Engineer: The target is a UPF0033 domain-containing protein, possibly just one domain of it: MAEQKVDVKGETCPVPLVEARKALRKAAPGDIVEIEGTHPASKKEIPMAVEALGLELVDIQEKNGVWTIKIRK

The starting nanobody, numbered sequentially along its chain: DVQLVESGGGLVQPGGSLRLSCAASGDTSGVDIIGWYRQAPGKQRELVATILDGKYPAYADSVKGRFTISRDNAKNTVYLQMNSLRPEDTAVYYCNADEDTDDEEDIEYWGQGTLVTVSS

Analyst: The structures and binding effects, however plausible, are all computed rather than measured.

Engineer: The first step is K55L/Y56W/A58K/D100Q. In CDR2, K55 rests on target L53, Y56 covers target L17, A49 and A52, and A58 hardly makes contact. In CDR3, D100 lies against target R25. Does this variant hold on more tightly?

Analyst: Seemingly not; its predicted grip loosens sharply. L55, K58 and Q100 all find contacts, but W56 has no steady partner, and binder D53 loses its salt bridge to target R21. Tryptophan may be too bulky here. The start remains the reference.

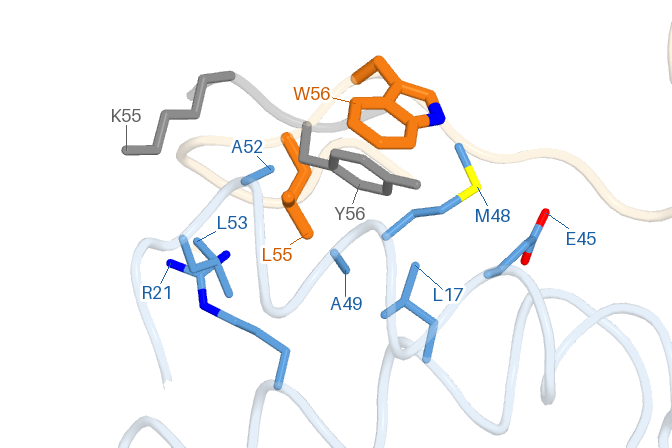
Y56W and K55L near target L17, A49, A52 and L53, with old side chains gray, new ones orange and target residues blue. Each close-up shows one of several predicted models, with close polar atoms joined by dashes; the text follows the consensus of the predictions, so the two can differ.

Engineer: Assess whether D53S/Y59F/D106G/E108A damages binding. D53 pairs with target R21, D106 with target R25 and K26, and E108 with target K22. Y59 grazes the target's C13–P14 loop.

Analyst: It does; predicted binding suffers. F59 still grazes the loop, but all those salt bridges disappear. Removing acids opposite a positively charged helix is the likely cost.

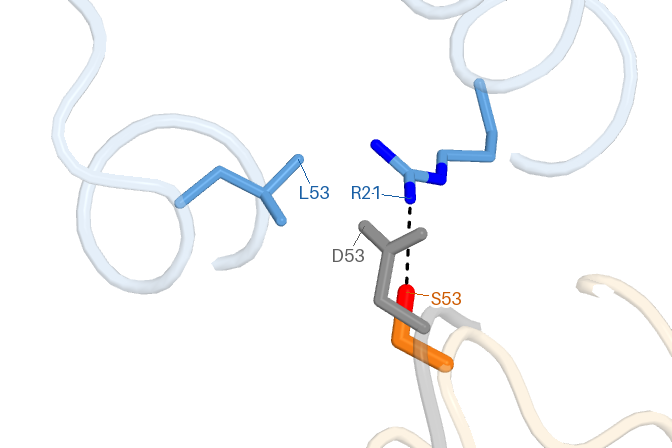
D53S beside target R21 and L53.

Engineer: L52F/D53T/Y59F: good idea or bad? L52 sits against target L17 and R21, next to the D53 salt bridge.

Analyst: Bad idea; modelled binding drops steeply. F52 additionally reaches target V18, but T53 cannot supply the charge pairing with R21. That loss, or crowding by the ring, may outweigh the added contact.

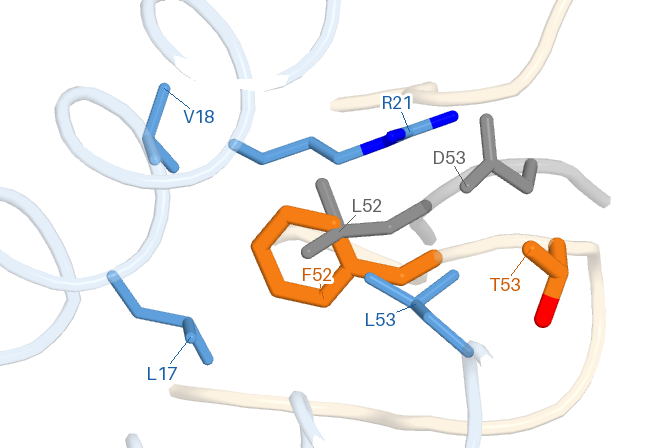
L52F and D53T with target L17, V18, R21 and L53.

Engineer: I33, in CDR1, nestles against target V18, R21 and K22, while Y59 is peripheral. Does I33E/Y59N grip more tightly?

Analyst: Seemingly not; the prediction is far weaker, with no reliable bound arrangement. Despite the positive charges nearby, position 33 probably needs a hydrophobic side chain to cover valine and the carbon stems of arginine and lysine.

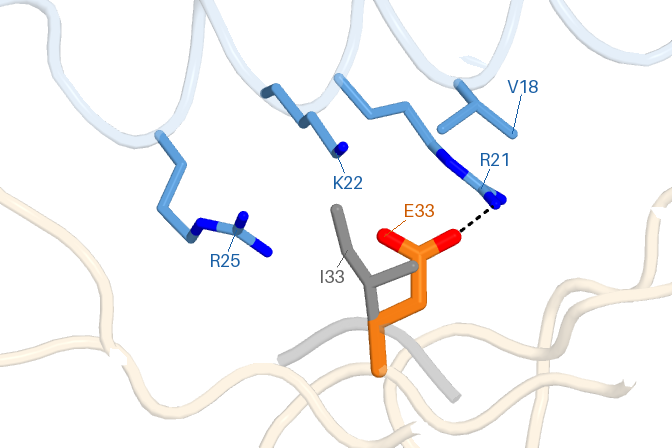
I33E among target V18, R21, K22 and R25.

Engineer: Assess whether L52I/K55I harms binding. L52 touches target L17 and R21, and K55 touches target L53.

Analyst: It doesn't; computed binding is stable. I52 keeps its partners and adds target L53, which I55 also touches. Aliphatic side chains appear to suit this greasy patch, but without a gain neither swap is kept.

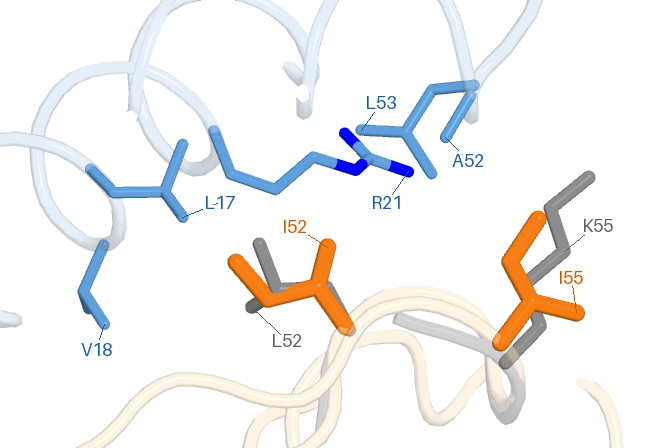
L52I and K55I near target L17, R21 and L53.

Engineer: What about D98N/E99S/T101S in CDR3, good or bad? D98 forms salt bridges with target K22 and R25, while E99 and T101 only brush target R25 and K26, respectively.

Analyst: Good idea; predicted affinity rises, and this becomes the reference. The contacts don't explain it: N98 gives up its salt bridges and binder E108 loses target K22, although binder D32 gains packing on target R21. Perhaps the very acidic loop benefits from less internal repulsion.

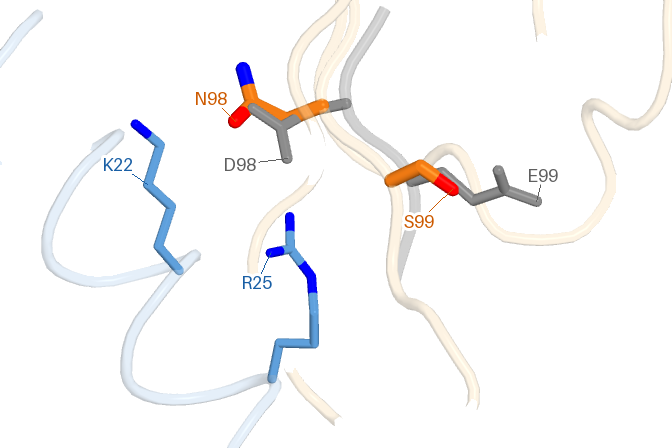
D98N and E99S opposite target K22 and R25.

Engineer: Does Y59W/N98W/D106E tighten the hold? Y59 and N98 make only glancing contact, and D106 bridges to target R25 and K26.

Analyst: Seemingly not; the modelled hold is much looser. E106 preserves the bridges and W98 leans on target K22, while framework L47 loses target V15. Two bulky rings might disturb the fit, but the cause is unclear.

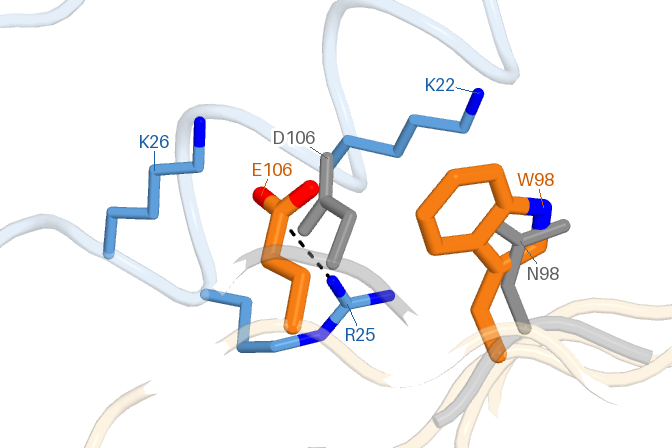
D106E and N98W with target K22, R25 and K26.

Engineer: Assess L52Y/Y56Q for damage. Both original residues touch target L17, with Y56 also covering target A49 and A52.

Analyst: Predicted binding suffers, and the nanobody docks differently. Y52 lies on target R21, A52 and L53, while Q56 hardly engages. Neither covers target L17, suggesting that this hydrophobic contact helps set the orientation.

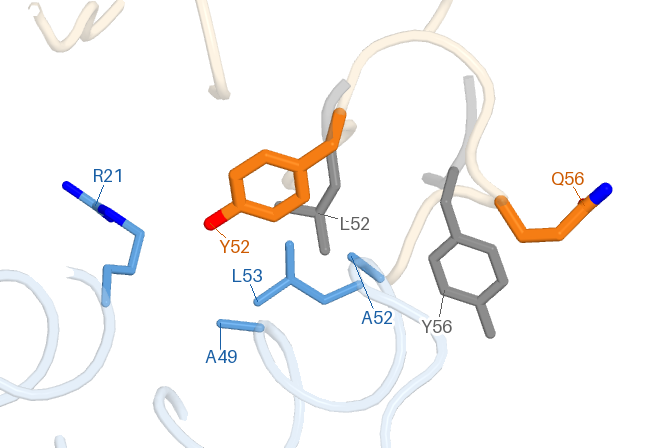
L52Y and Y56Q near target R21, A49, A52 and L53, with the old binder laid onto the new pose.

Engineer: Is D32G/D53Y/Y56F/N98S a good idea? D32, in CDR1, pairs with target R21 and R25, and D53 with R21. Y56 covers the hydrophobic patch, and N98 is marginal.

Analyst: A bad one; predicted binding collapses, leaving no trustworthy pose. Both acidic partners of target R21 go at once, which is a plausible cause. The other two swaps can't be judged separately.

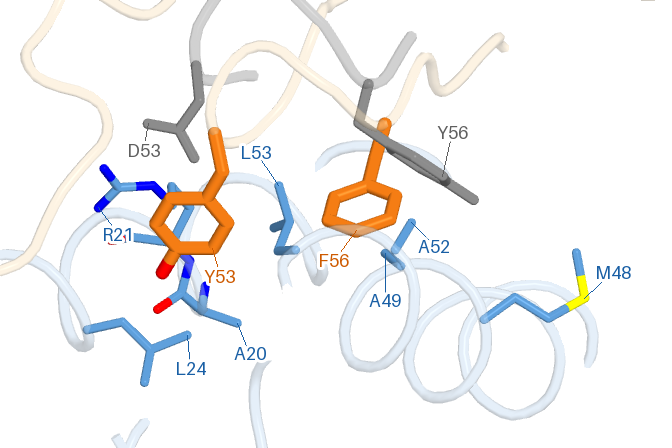
Y56F and D53Y near target R21, M48, A49 and L53, with the variant laid onto the earlier design's pose.

Engineer: D32L/D53Q/A58N/S99Q replaces those same acids, plus A58, which skims target P14, L17 and E45, and S99, which skims target R25. Does it hold more tightly?

Analyst: Seemingly not; it is predicted to be far weaker, again without a dependable pose. Different replacements give the same result, pointing to the missing negative charges around target R21.

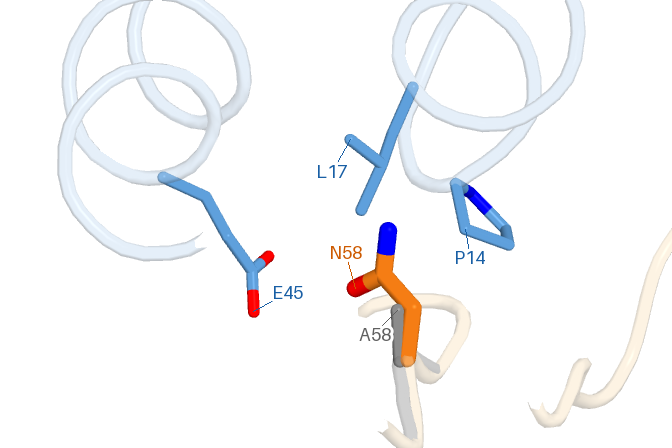
A58N near target P14, L17 and E45, with the variant laid onto the earlier design's pose.

Engineer: Assess whether D53N/N98Y hurts. D53 has its bridge to target R21 and touches target L53; N98 just reaches target K22 and R25.

Analyst: It does; computed binding suffers badly. N53 hydrogen-bonds to R21 and Y98 rests on K22, while binder I33 loses target V18. A neutral hydrogen bond may be a poor substitute for the salt bridge, though the tyrosine could share the blame.

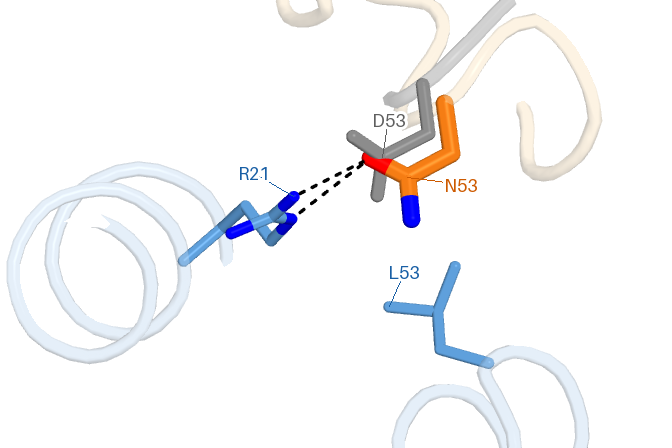
D53N beside target R21 and L53.

Engineer: Y56F/S99Q: good or bad? Y56 sits on target L17, A49 and A52, and S99 is at the fringe of target R25.

Analyst: Good; predicted affinity rises, making this the reference. F56 retains those contacts and adds target E45 and M48, while Q99 has no steady partner. Without its hydroxyl, the ring probably settles better between the helices, though the swaps aren't separated here.

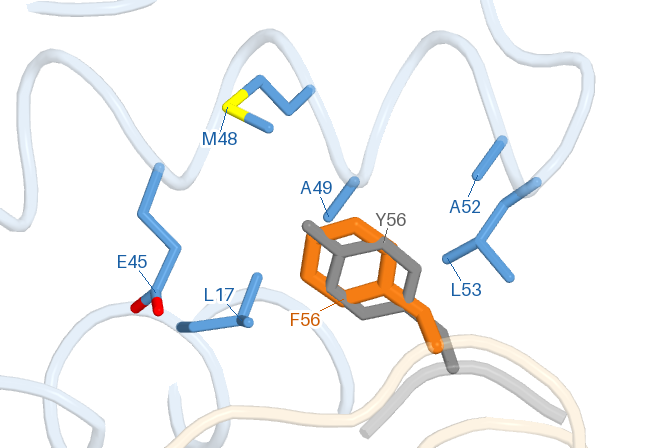
Y56F among target L17, E45, M48, A49, A52 and L53.

Engineer: Does N98G/D106Q strengthen the grip? N98 skims target K22 and R25, and D106 pairs with target R25 and K26.

Analyst: Seemingly not; the modelled grip weakens greatly. Q106 forms neither bridge, and binder D32 loses target R21, although binder D100 now pairs with R25. The lost charge, perhaps with added flexibility from glycine, seems to unsettle the neighbouring contacts.

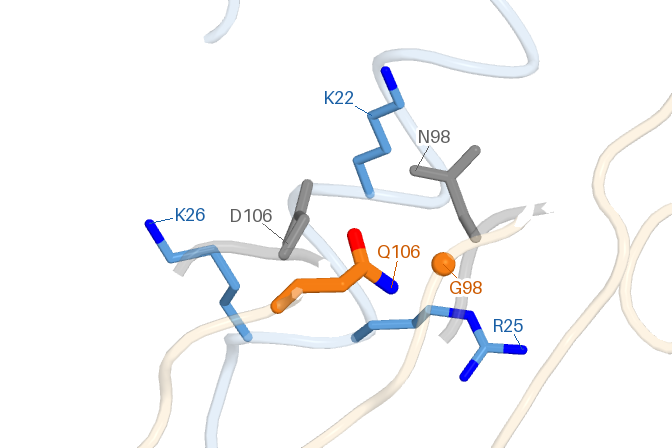
D106Q and N98G opposite target K22, R25 and K26.

Engineer: Assess whether L52V/E104D is damaging. L52 contacts target L17 and R21, and E104 has a backbone hydrogen bond with target K26.

Analyst: It isn't; predicted binding is stable, so the reference stands. V52 adds target L53, as isoleucine did, while D104 drops the hydrogen bond. That bond may be dispensable, or the effects may cancel.

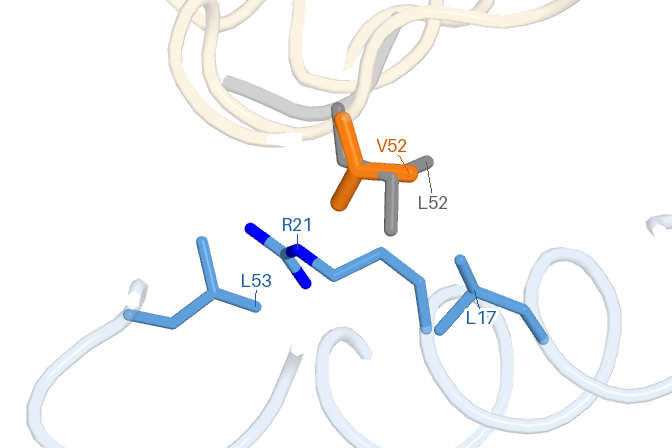
L52V with target L17, R21 and L53.

Engineer: I33V/Y59F, good idea or bad? I33 presses on target V18 and R21, and Y59 lightly touches target C13, P14 and E45.

Analyst: Bad; expected binding falls a long way. V33 loses steady contact, while F59 stays peripheral. Valine is only one carbon smaller, so reach seems to matter at 33 as well as hydrophobicity, though F59 isn't cleared.

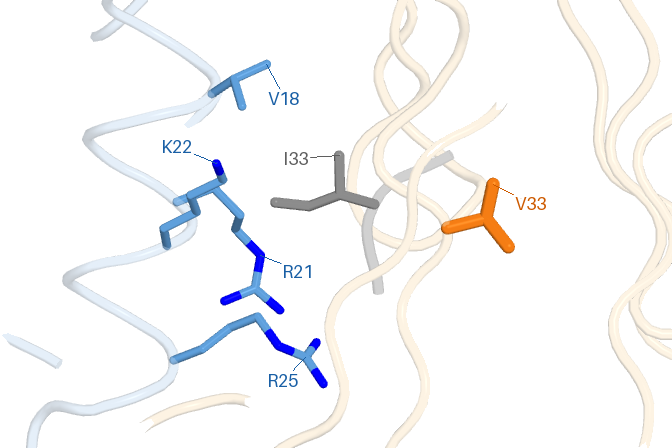
I33V facing target V18, R21, K22 and R25.

Engineer: Does L52D/Y59L/D103Y/E105W hold on better? L52 lies on target L17 and R21, Y59 is marginal, and D103 and E105 have no steady partners.

Analyst: Seemingly not; the prediction is far poorer and gives no credible pose. A carboxylate against target L17 would be costly to bury, even near an arginine. The new CDR3 aromatics may also contribute.

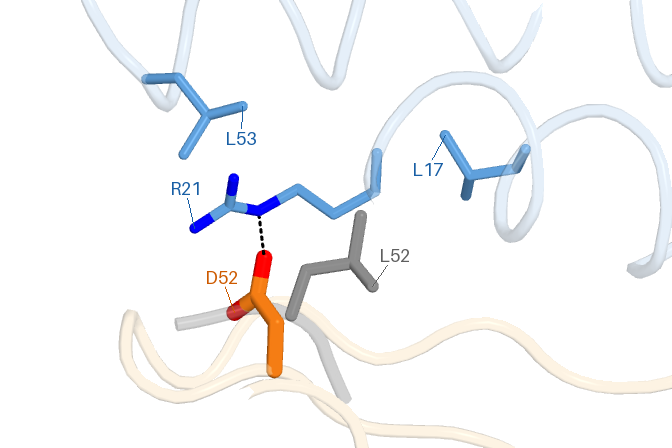
L52D near target L17, R21 and L53.

Engineer: Assess L52E/D100W/E104W/D106W. Alongside L52, it replaces three CDR3 acids that contact target R25 or K26.

Analyst: Predicted binding suffers severely, and no pose can be trusted. Charge enters the hydrophobic patch while bulky rings replace acids facing the basic helix. Either could be enough.

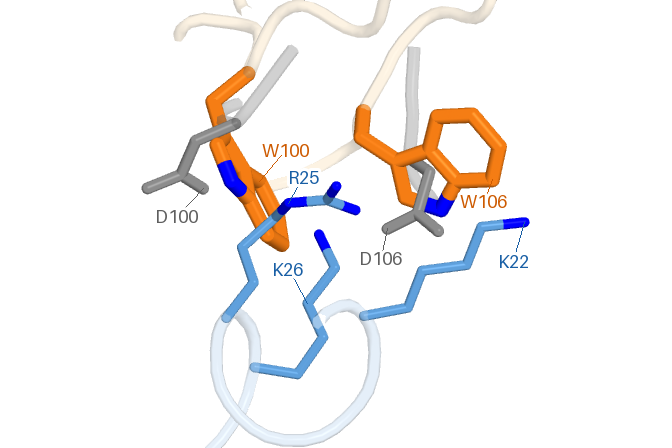
D106W and D100W near target K22, R25 and K26, with the variant laid onto the earlier design's pose.

Engineer: L52I/Y59H/E104D/I107A: good or bad? L52 touches target L17 and R21, Y59 grazes the target's C13–P14 loop, E104 has its backbone bond to target K26, and I107 has no steady contact.

Analyst: Good; predicted affinity rises, and this becomes the reference. I52 adds target L53, and binder D53 gains packing on target R21. H59, D104 and A107 make little or no contact. Since L52I and E104D each appeared in neutral steps, no single swap earns the credit.

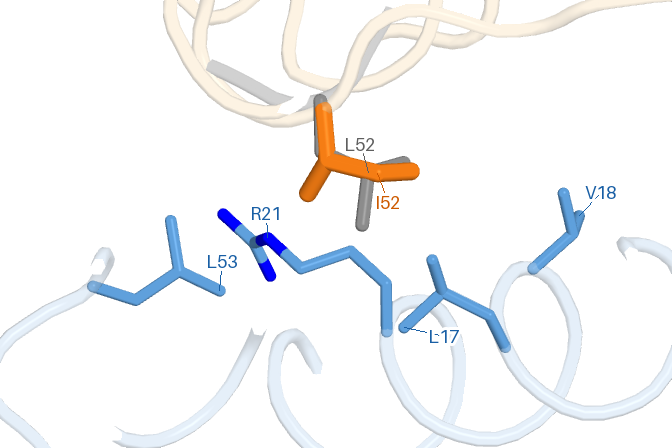
L52I with target L17, V18, R21 and L53.

Engineer: Which design is best overall?

Analyst: That one, with a confidently modelled interface and far better predicted binding than the start. It carries L52I/Y56F/Y59H/D98N/E99Q/T101S/E104D/I107A.

Its sequence: DVQLVESGGGLVQPGGSLRLSCAASGDTSGVDIIGWYRQAPGKQRELVATIIDGKFPAHADSVKGRFTISRDNAKNTVYLQMNSLRPEDTAVYYCNANQDSDDDEDAEYWGQGTLVTVSS

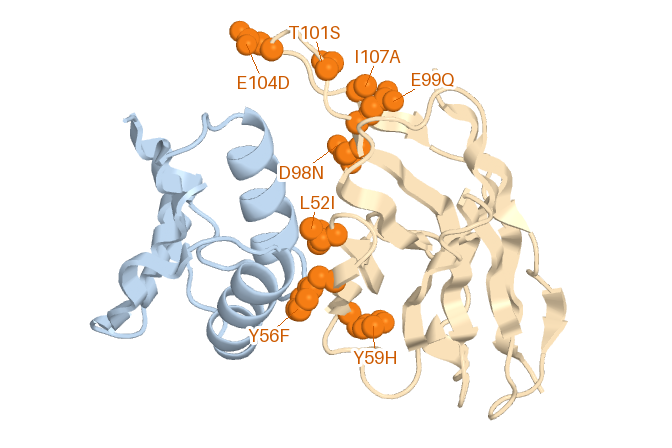
The final complex, with the target pale blue, the binder pale orange and side chains that differ from the start as orange spheres.

Engineer: So what does this target want from a binder?

Analyst: The predictions favor well-fitted hydrophobic residues flanked by acids. Binder I33 covers target V18 and R21, a modest aliphatic residue at 52 meets target L17 and L53, and F56 lies on target L17, M48 and A49. Binder L47 and T50 cover target P14 and V18, and D61 hydrogen-bonds to target H39, though these three were never varied.

They also favor acids at binder 32, 53 and 106, pairing with target R21 and R25, whereas the acids at 98 and 99 appear expendable.

They disfavor neutralizing those three key acids, shortening or charging 33, putting acids or aromatics at 52, tryptophan or glutamine at 56, and large rings in CDR3. Every step combines swaps, so these preferences remain inferences.